Design review of a minibinder against a bacterial BMC domain-containing protein

The target is a bacterial BMC domain-containing protein.

Target sequence: MAAERSIGLIETRGIVALTAGIEAMVKTADVQCTAVQRVSSGFYAAAVEGSVASVRQALESGTQAVRQYGELRSAQMYPRPHDVSLGVLDNGTRETLAGGSRDRASGTRKGS

Starting minibinder: DPVYSEEELEDMLFELLQKVVKPKSKGDKEEVEEAMRKISKILEENEPNEELVIAFRAIIRIFPRRQ

Structure prediction before any mutation:
Amino acid sequence: MAAERSIGLIETRGIVALTAGIEAMVKTADVQCTAVQRVSSGFYAAAVEGSVASVRQALESGTQAVRQYGELRSAQMYPRPHDVSLGVLDNGTRETLAGGSRDRASGTRKGS
Amino acid sequence: DPVYSEEELEDMLFELLQKVVKPKSKGDKEEVEEAMRKISKILEENEPNEELVIAFRAIIRIFPRRQ
Repeated sequence: MAAERSIGLIETRGIVALTAGIEAMVKTADVQCTAVQRVSSGFYAAAVEGSVASVRQALESGTQAVRQYGELRSAQMYPRPHDVSLGVLDNGTRETLAGGSRDRASGTRKGS
Repeated sequence: DPVYSEEELEDMLFELLQKVVKPKSKGDKEEVEEAMRKISKILEENEPNEELVIAFRAIIRIFPRRQ
């Protein structure tokens, strides 16, 4: 229900770090991963939902796991998702995560 | 089929991850398992960098927890 609907976001460099972060979050805390998005070339974001306490625990575990496999770009918690505008996550999350940064890349990795 | 580029493999892994983390009440389990089998074979044949294999294993571990 809405009372336990806090959102945690992580943004990582590389898909390896993202998957490690998601695995750690869902295994160590009572959260569900509800969104996975590509933010830009080589950068990915994931959202998890749960109670404030569960999301806080998930972010701590997830960021630790991310650092084992790559770069953590950001980790944020939104205890009251109404304040965040949940529709932004469907648009690539840049307005929620960076507040000015825009995704210019899509598709394949550059330089390959 | 030809060898997949690293970018193509990353895209395939990303798409698989989206299927695994989006809970489906309708029992899309067979579709996910088929995709896992396909990607596993491609990764074995392409010998991608170690990072992509690690990501694939993490996705597999996420999936069984979802039931």

All structures and effects on binding described here are inferred by computation, not observed in experiments.

Step 1 introduces E10Y and A55S into the binder, and the pair is predicted to be tolerated. In helix 1, Glu10 only grazes target Ile15 and Tyr44, whereas Tyr10 rests against target Val16. In helix 3, Ser55 meets target Thr19 where Ala55 met Val16, while binder Ala58 and Ile59 lose Thr19. Gains and losses may cancel, and the starting sequence remains the working design.

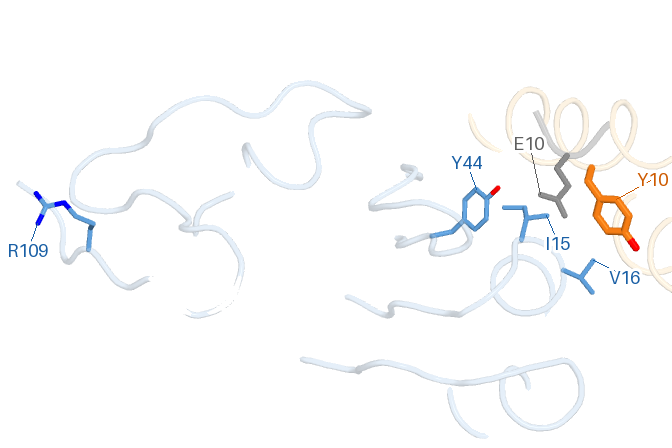
E10Y, with the old side chain in gray, the new one in orange, and target Ile15, Val16, Tyr44 and Arg109 in blue. Dashes in these pictures mark polar contacts in a single prediction; the text counts only contacts that most of the models share.

Step 2 tries L13F with A58R, and computed binding goes down. Phe13 makes fuller contact with target Ile15 than leucine did. Arg58 keeps alanine's contact with target Thr19, reaches Ala20 and forms a salt bridge with Glu23. However, binder Val21, Ile54 and Arg61 lose packing against target Val36, Tyr69 and Glu23, respectively, so the added bulk may disturb the surrounding fit.

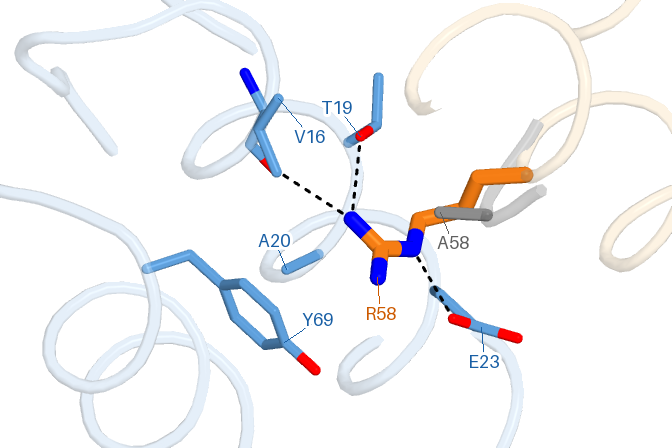
A58R among target Val16, Thr19, Ala20, Glu23 and Tyr69.

With R61G and R65V in step 3, the modelled interaction is about unchanged. Glycine gives up Arg61's salt bridge to target Glu23 but also removes a positive charge near target Lys27. Val65 lies against target Val26 and Lys27, where Arg65 hardly reached the lysine. This looks like an even trade, and it is not carried forward.

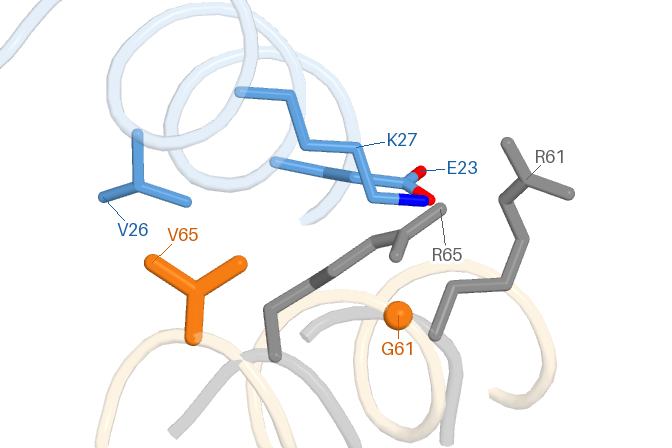
R61G and R65V opposite target Glu23, Val26 and Lys27.

Step 4 combines E7V and L17Y, leaving computed binding about level. Position 7 has no lasting target contact in either form. Leu17 sits among target Leu18, Thr19, Ile22 and Val36; tyrosine keeps the latter two, adds Ile15 and hydrogen-bonds to Thr19. The ring fits, but binder Gln18 and Val21 lose packing with target Val36, perhaps offsetting any gain.

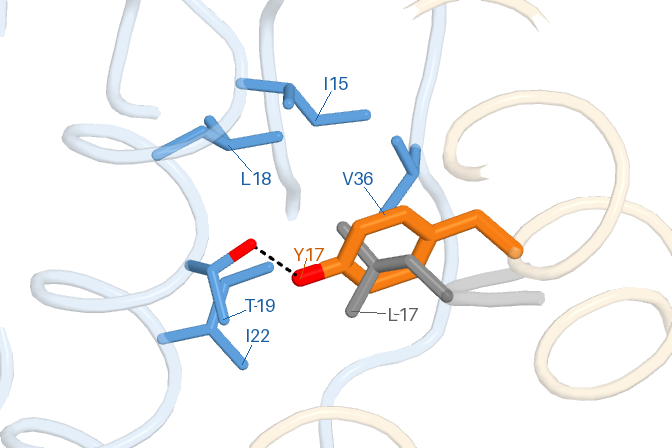
L17Y with target Ile15, Leu18, Thr19, Ile22 and Val36.

E10K and I54F, in step 5, are predicted to be tolerated. Lys10 leans on target Ile15, which glutamate only skimmed. Phe54 retains isoleucine's contact with target Tyr69 and exchanges Val16 for Ala20, while binder Ala58 and Ile59 come away from target Thr19. The contacts are rearranged without evident benefit, and the working design stands.

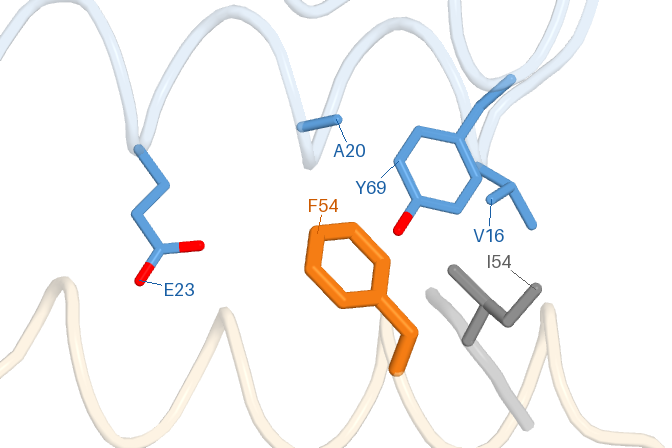
I54F near target Val16, Ala20, Glu23 and Tyr69.

Step 6 makes L17D and R61N, and the modelled interaction gets far weaker. The binder can no longer be placed reliably, so its new contacts are unknown. Aspartate would bring a charge into the largely nonpolar patch around target Leu18, Ile22 and Val36, and asparagine cannot keep the salt bridge to target Glu23. Burying a charge is the likelier problem, though the substitutions are not tested separately.

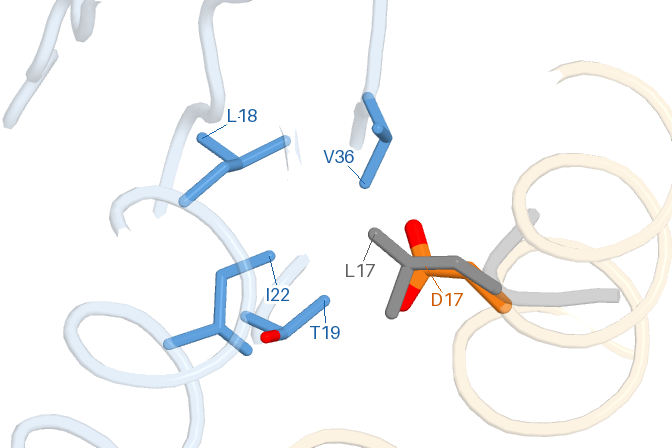
L17D laid onto the earlier design's pose, beside target Leu18, Thr19, Ile22 and Val36.

In step 7, V21A with I62K is predicted to be severely damaging. Binder Val21 had touched target Cys33 and Val36, and binder Ile62 had covered target Ile22 and Glu23. The variant has no dependable binding geometry. Shrinking one hydrophobic side chain and charging the other plausibly undermines the grip of both helices.

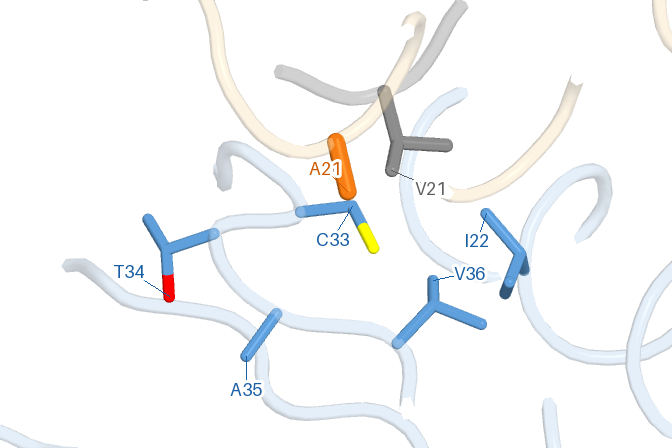
V21A with target Ile22, Cys33, Thr34, Ala35 and Val36.

Step 8 pairs F14Q with R61H, and the variant is predicted to bind more weakly. The Phe14 ring spans target Val36, Gln37, Arg38 and Tyr44, whereas glutamine reaches only Ile15 and Tyr44. His61 replaces the salt bridge to target Glu23 with a hydrogen bond. The binder also shifts on the target, possibly because both anchoring points have changed.

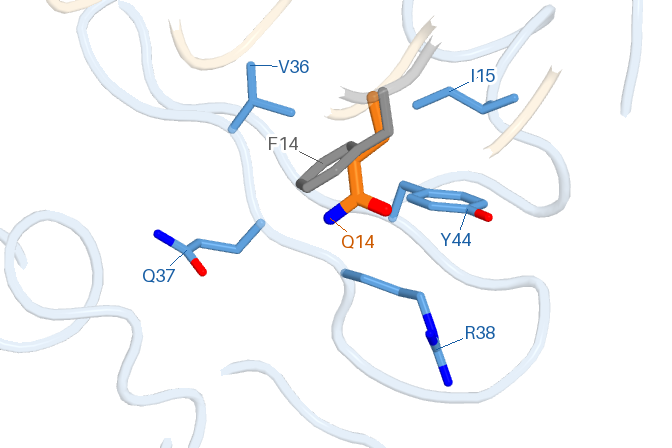
F14Q beside target Ile15, Val36, Gln37, Arg38 and Tyr44.

Step 9 brings K19A and P23M, and computed binding goes up. Neither position 19 in helix 1 nor position 23 in the following loop holds a steady target contact, before or after. Elsewhere, binder Glu10 settles against target Tyr44, and binder Arg61 is no longer close to the like charge of target Lys27. The effect may be indirect, as local contacts do not explain it. Both substitutions enter the working design.

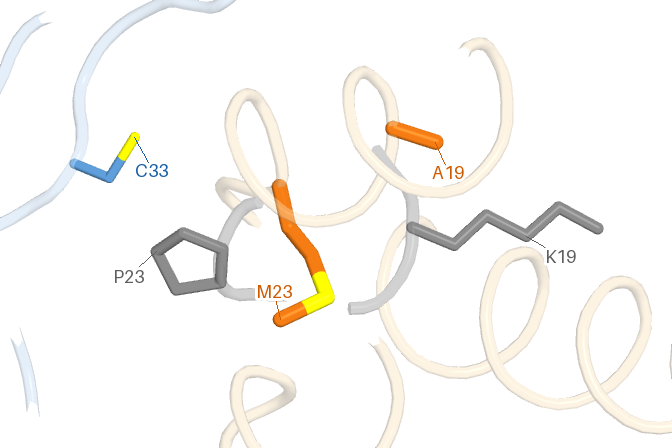
P23M and K19A, drawn with target Cys33.

A58S and R61G follow in step 10, and the modelled interaction gets weaker. Ala58 had touched target Thr19; serine instead hydrogen-bonds to target Glu23, which loses its salt bridge with binder Arg61. A neutral hydroxyl may be a poor replacement for that charge pair. Binder Glu10 also loses its packing and hydrogen bond with target Tyr44.

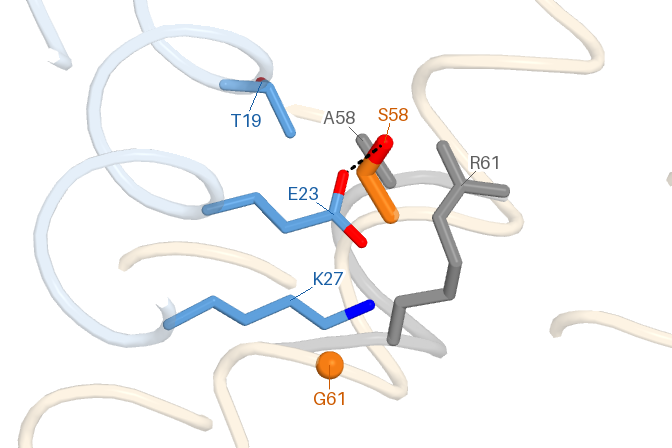
R61G and A58S facing target Thr19, Glu23 and Lys27.

Step 11 applies R61G and R65V to the current working design, and computed binding goes down. The salt bridge to target Glu23 disappears as in step 3, but here Val65 finds no stable partner, and binder Glu10 lets go of target Tyr44. With the repulsion from target Lys27 already relieved, removing the arginine may also have less to offer.

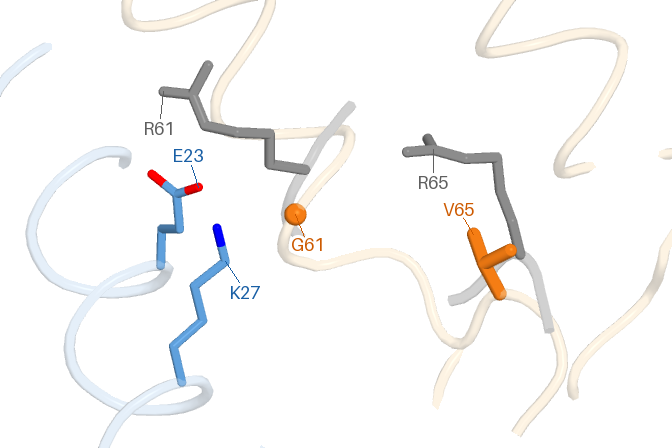
R61G and R65V with target Glu23 and Lys27.

In step 12, D11V and L17F are predicted to be damaging. Phe17 keeps leucine's contacts with target Leu18, Ile22 and Val36 and adds Thr19. Val11 forfeits Asp11's salt bridge to target Arg38, although binder Glu7 now pairs with that arginine. The replacement bridge may be less useful, or the ring may fit less well.

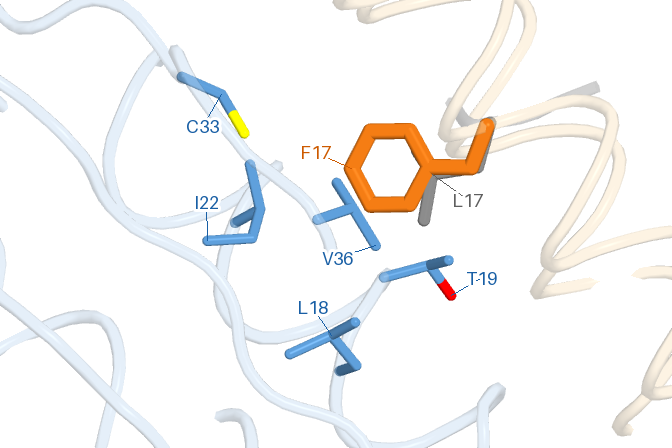
L17F among target Leu18, Thr19, Ile22, Cys33 and Val36.

Step 13 tests E51H with A55V, giving a design predicted to bind more weakly. His51 touches target Val16 as glutamate did, and Val55 keeps alanine's contacts with target Ile15 and Val16. These unchanged partners explain little, though binder Glu10 again loses its packing with target Tyr44.

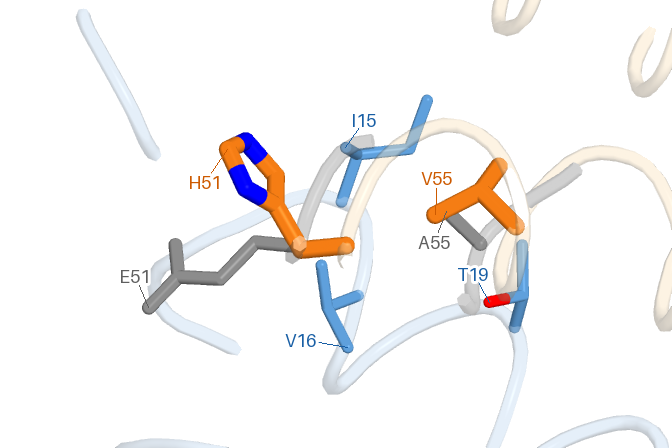
A55V and E51H next to target Ile15, Val16 and Thr19.

With F14L and R61K in step 14, the modelled interaction gets weaker. Leucine holds target Arg38 and Tyr44 but misses Val36 and Gln37, which phenylalanine also covered. Lys61 touches target Glu23 without arginine's salt bridge. Both substitutions preserve broad chemical character, suggesting that shape and reach matter at one or both sites.

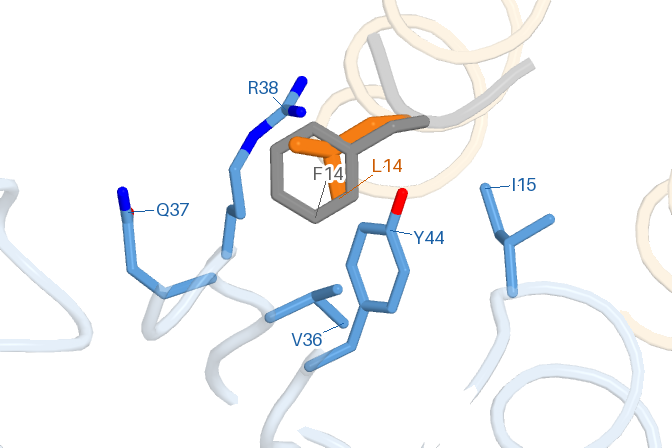
F14L with target Ile15, Val36, Gln37, Arg38 and Tyr44.

Step 15 introduces A58M and R61P, and computed binding goes down. Met58 extends beyond alanine's partner, target Thr19, to Ala20, Glu23 and Tyr69. Pro61 still touches target Glu23 but cannot form a salt bridge, and proline generally strains a helix. Those costs may outweigh the wider contact.

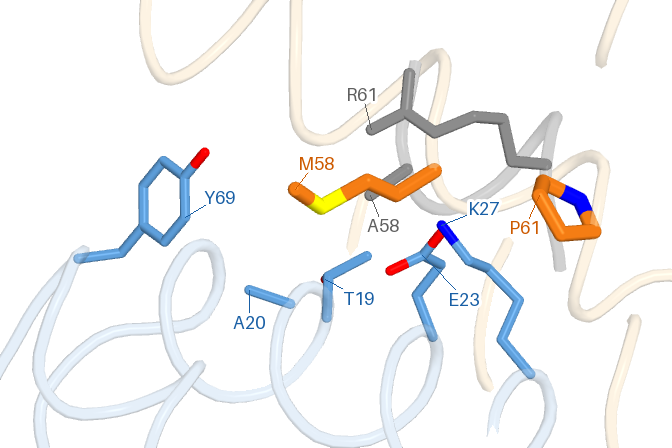
A58M and R61P opposite target Thr19, Ala20, Glu23, Lys27 and Tyr69.

L13I and E51I, in step 16, are predicted to be strongly damaging. Ile13 engages target Ile15 more fully than leucine did, Ile51 keeps glutamate's contact with target Val16, and binder Glu10 loses packing with target Tyr44. The contacts do not account for so large a drop. The lost charge or isoleucine's lower preference for helices could contribute.

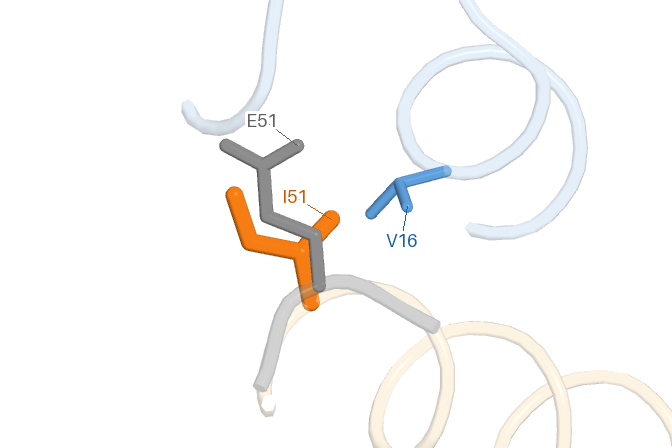
E51I beside target Val16.

Step 17 combines E10R and E51Y, and the variant is predicted to bind more weakly. Arg10 keeps target Ile15 but loses glutamate's packing and hydrogen bond with Tyr44. Tyr51 only brushes target Val16, against which Glu51 had rested. The original glutamates appear to fit this surface better than the larger pair.

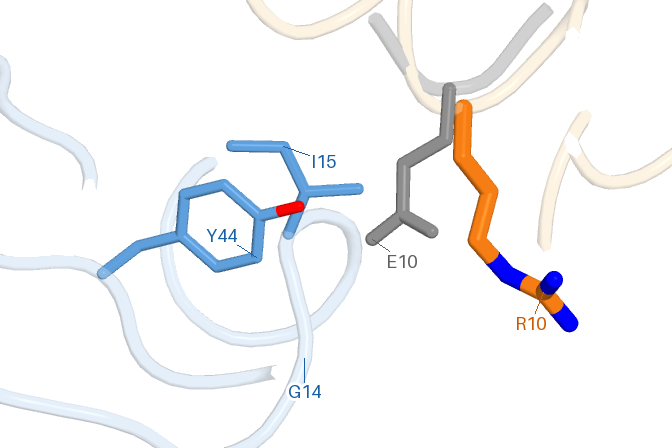
E10R near target Gly14, Ile15 and Tyr44.

Step 18 makes R65V and R66N, which together are predicted to be advantageous. Neither arginine had a persistent target contact. Val65 now makes a nonpolar contact with target Val26, and Asn66, in the loop after helix 3, lies against target Cys33 and hydrogen-bonds to its backbone. Unlike in the earlier R65V variants, binder Arg61 keeps its salt bridge, although it is again near target Lys27. The extended interface probably explains the gain, and both substitutions are kept.

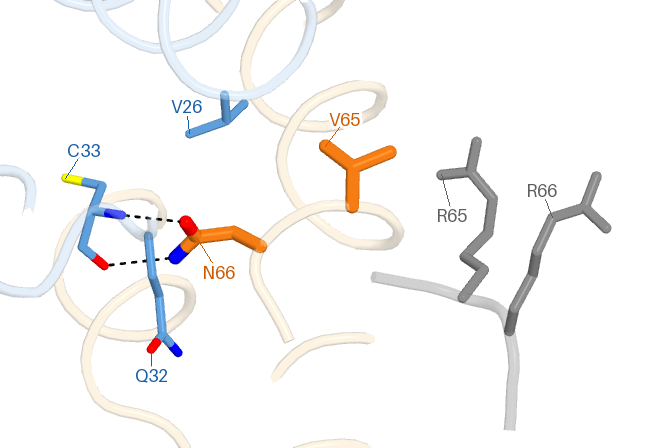
R66N and R65V with target Val26, Gln32 and Cys33, the old binder laid onto the new pose.

The best design overall carries K19A, P23M, R65V and R66N, and is predicted to bind far more tightly than the starting one.

Final sequence: DPVYSEEELEDMLFELLQAVVKMKSKGDKEEVEEAMRKISKILEENEPNEELVIAFRAIIRIFPVNQ

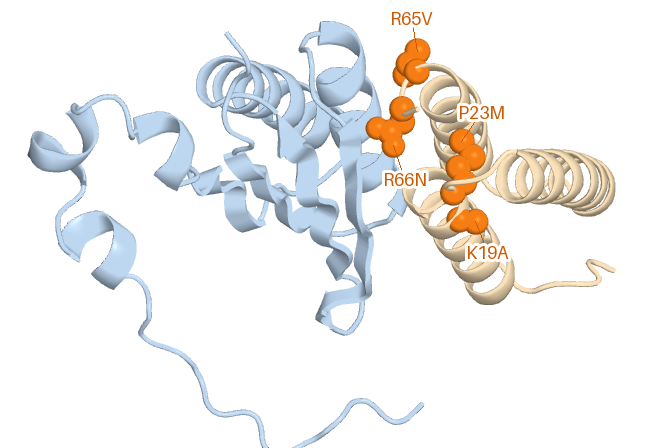
The whole final complex, with the target in pale blue, the binder in pale orange and side chains that differ from the start as orange spheres.

The predictions favor a hydrophobic binder face flanked by specific polar contacts, though paired substitutions leave individual contributions uncertain. On helix 1, they favor aromatic Phe14 across target Val36 to Arg38 and Tyr44, a sizeable uncharged residue such as Leu17 near target Ile22, and nonpolar Val21 by target Cys33. On helix 3, they favor small Ala55 and Ala58, with Ile54, Ile59 and Ile62 supplying further nonpolar contact.

Around this core, the favored design pairs binder Glu10 with target Tyr44, binder Asp11 with target Arg38, and binder Arg61 with target Glu23, and keeps Glu51 beside target Val16. Binder Gln18 and Asn66 hydrogen-bond to the target backbone, Val65 covers target Val26, and Ala19 with Met23 seems to help indirectly. The predictions argue against charges at binder positions 17 and 62, smaller residues at 14 and 21, proline within helix 3, and giving up an established salt bridge or hydrogen bond for extra bulk.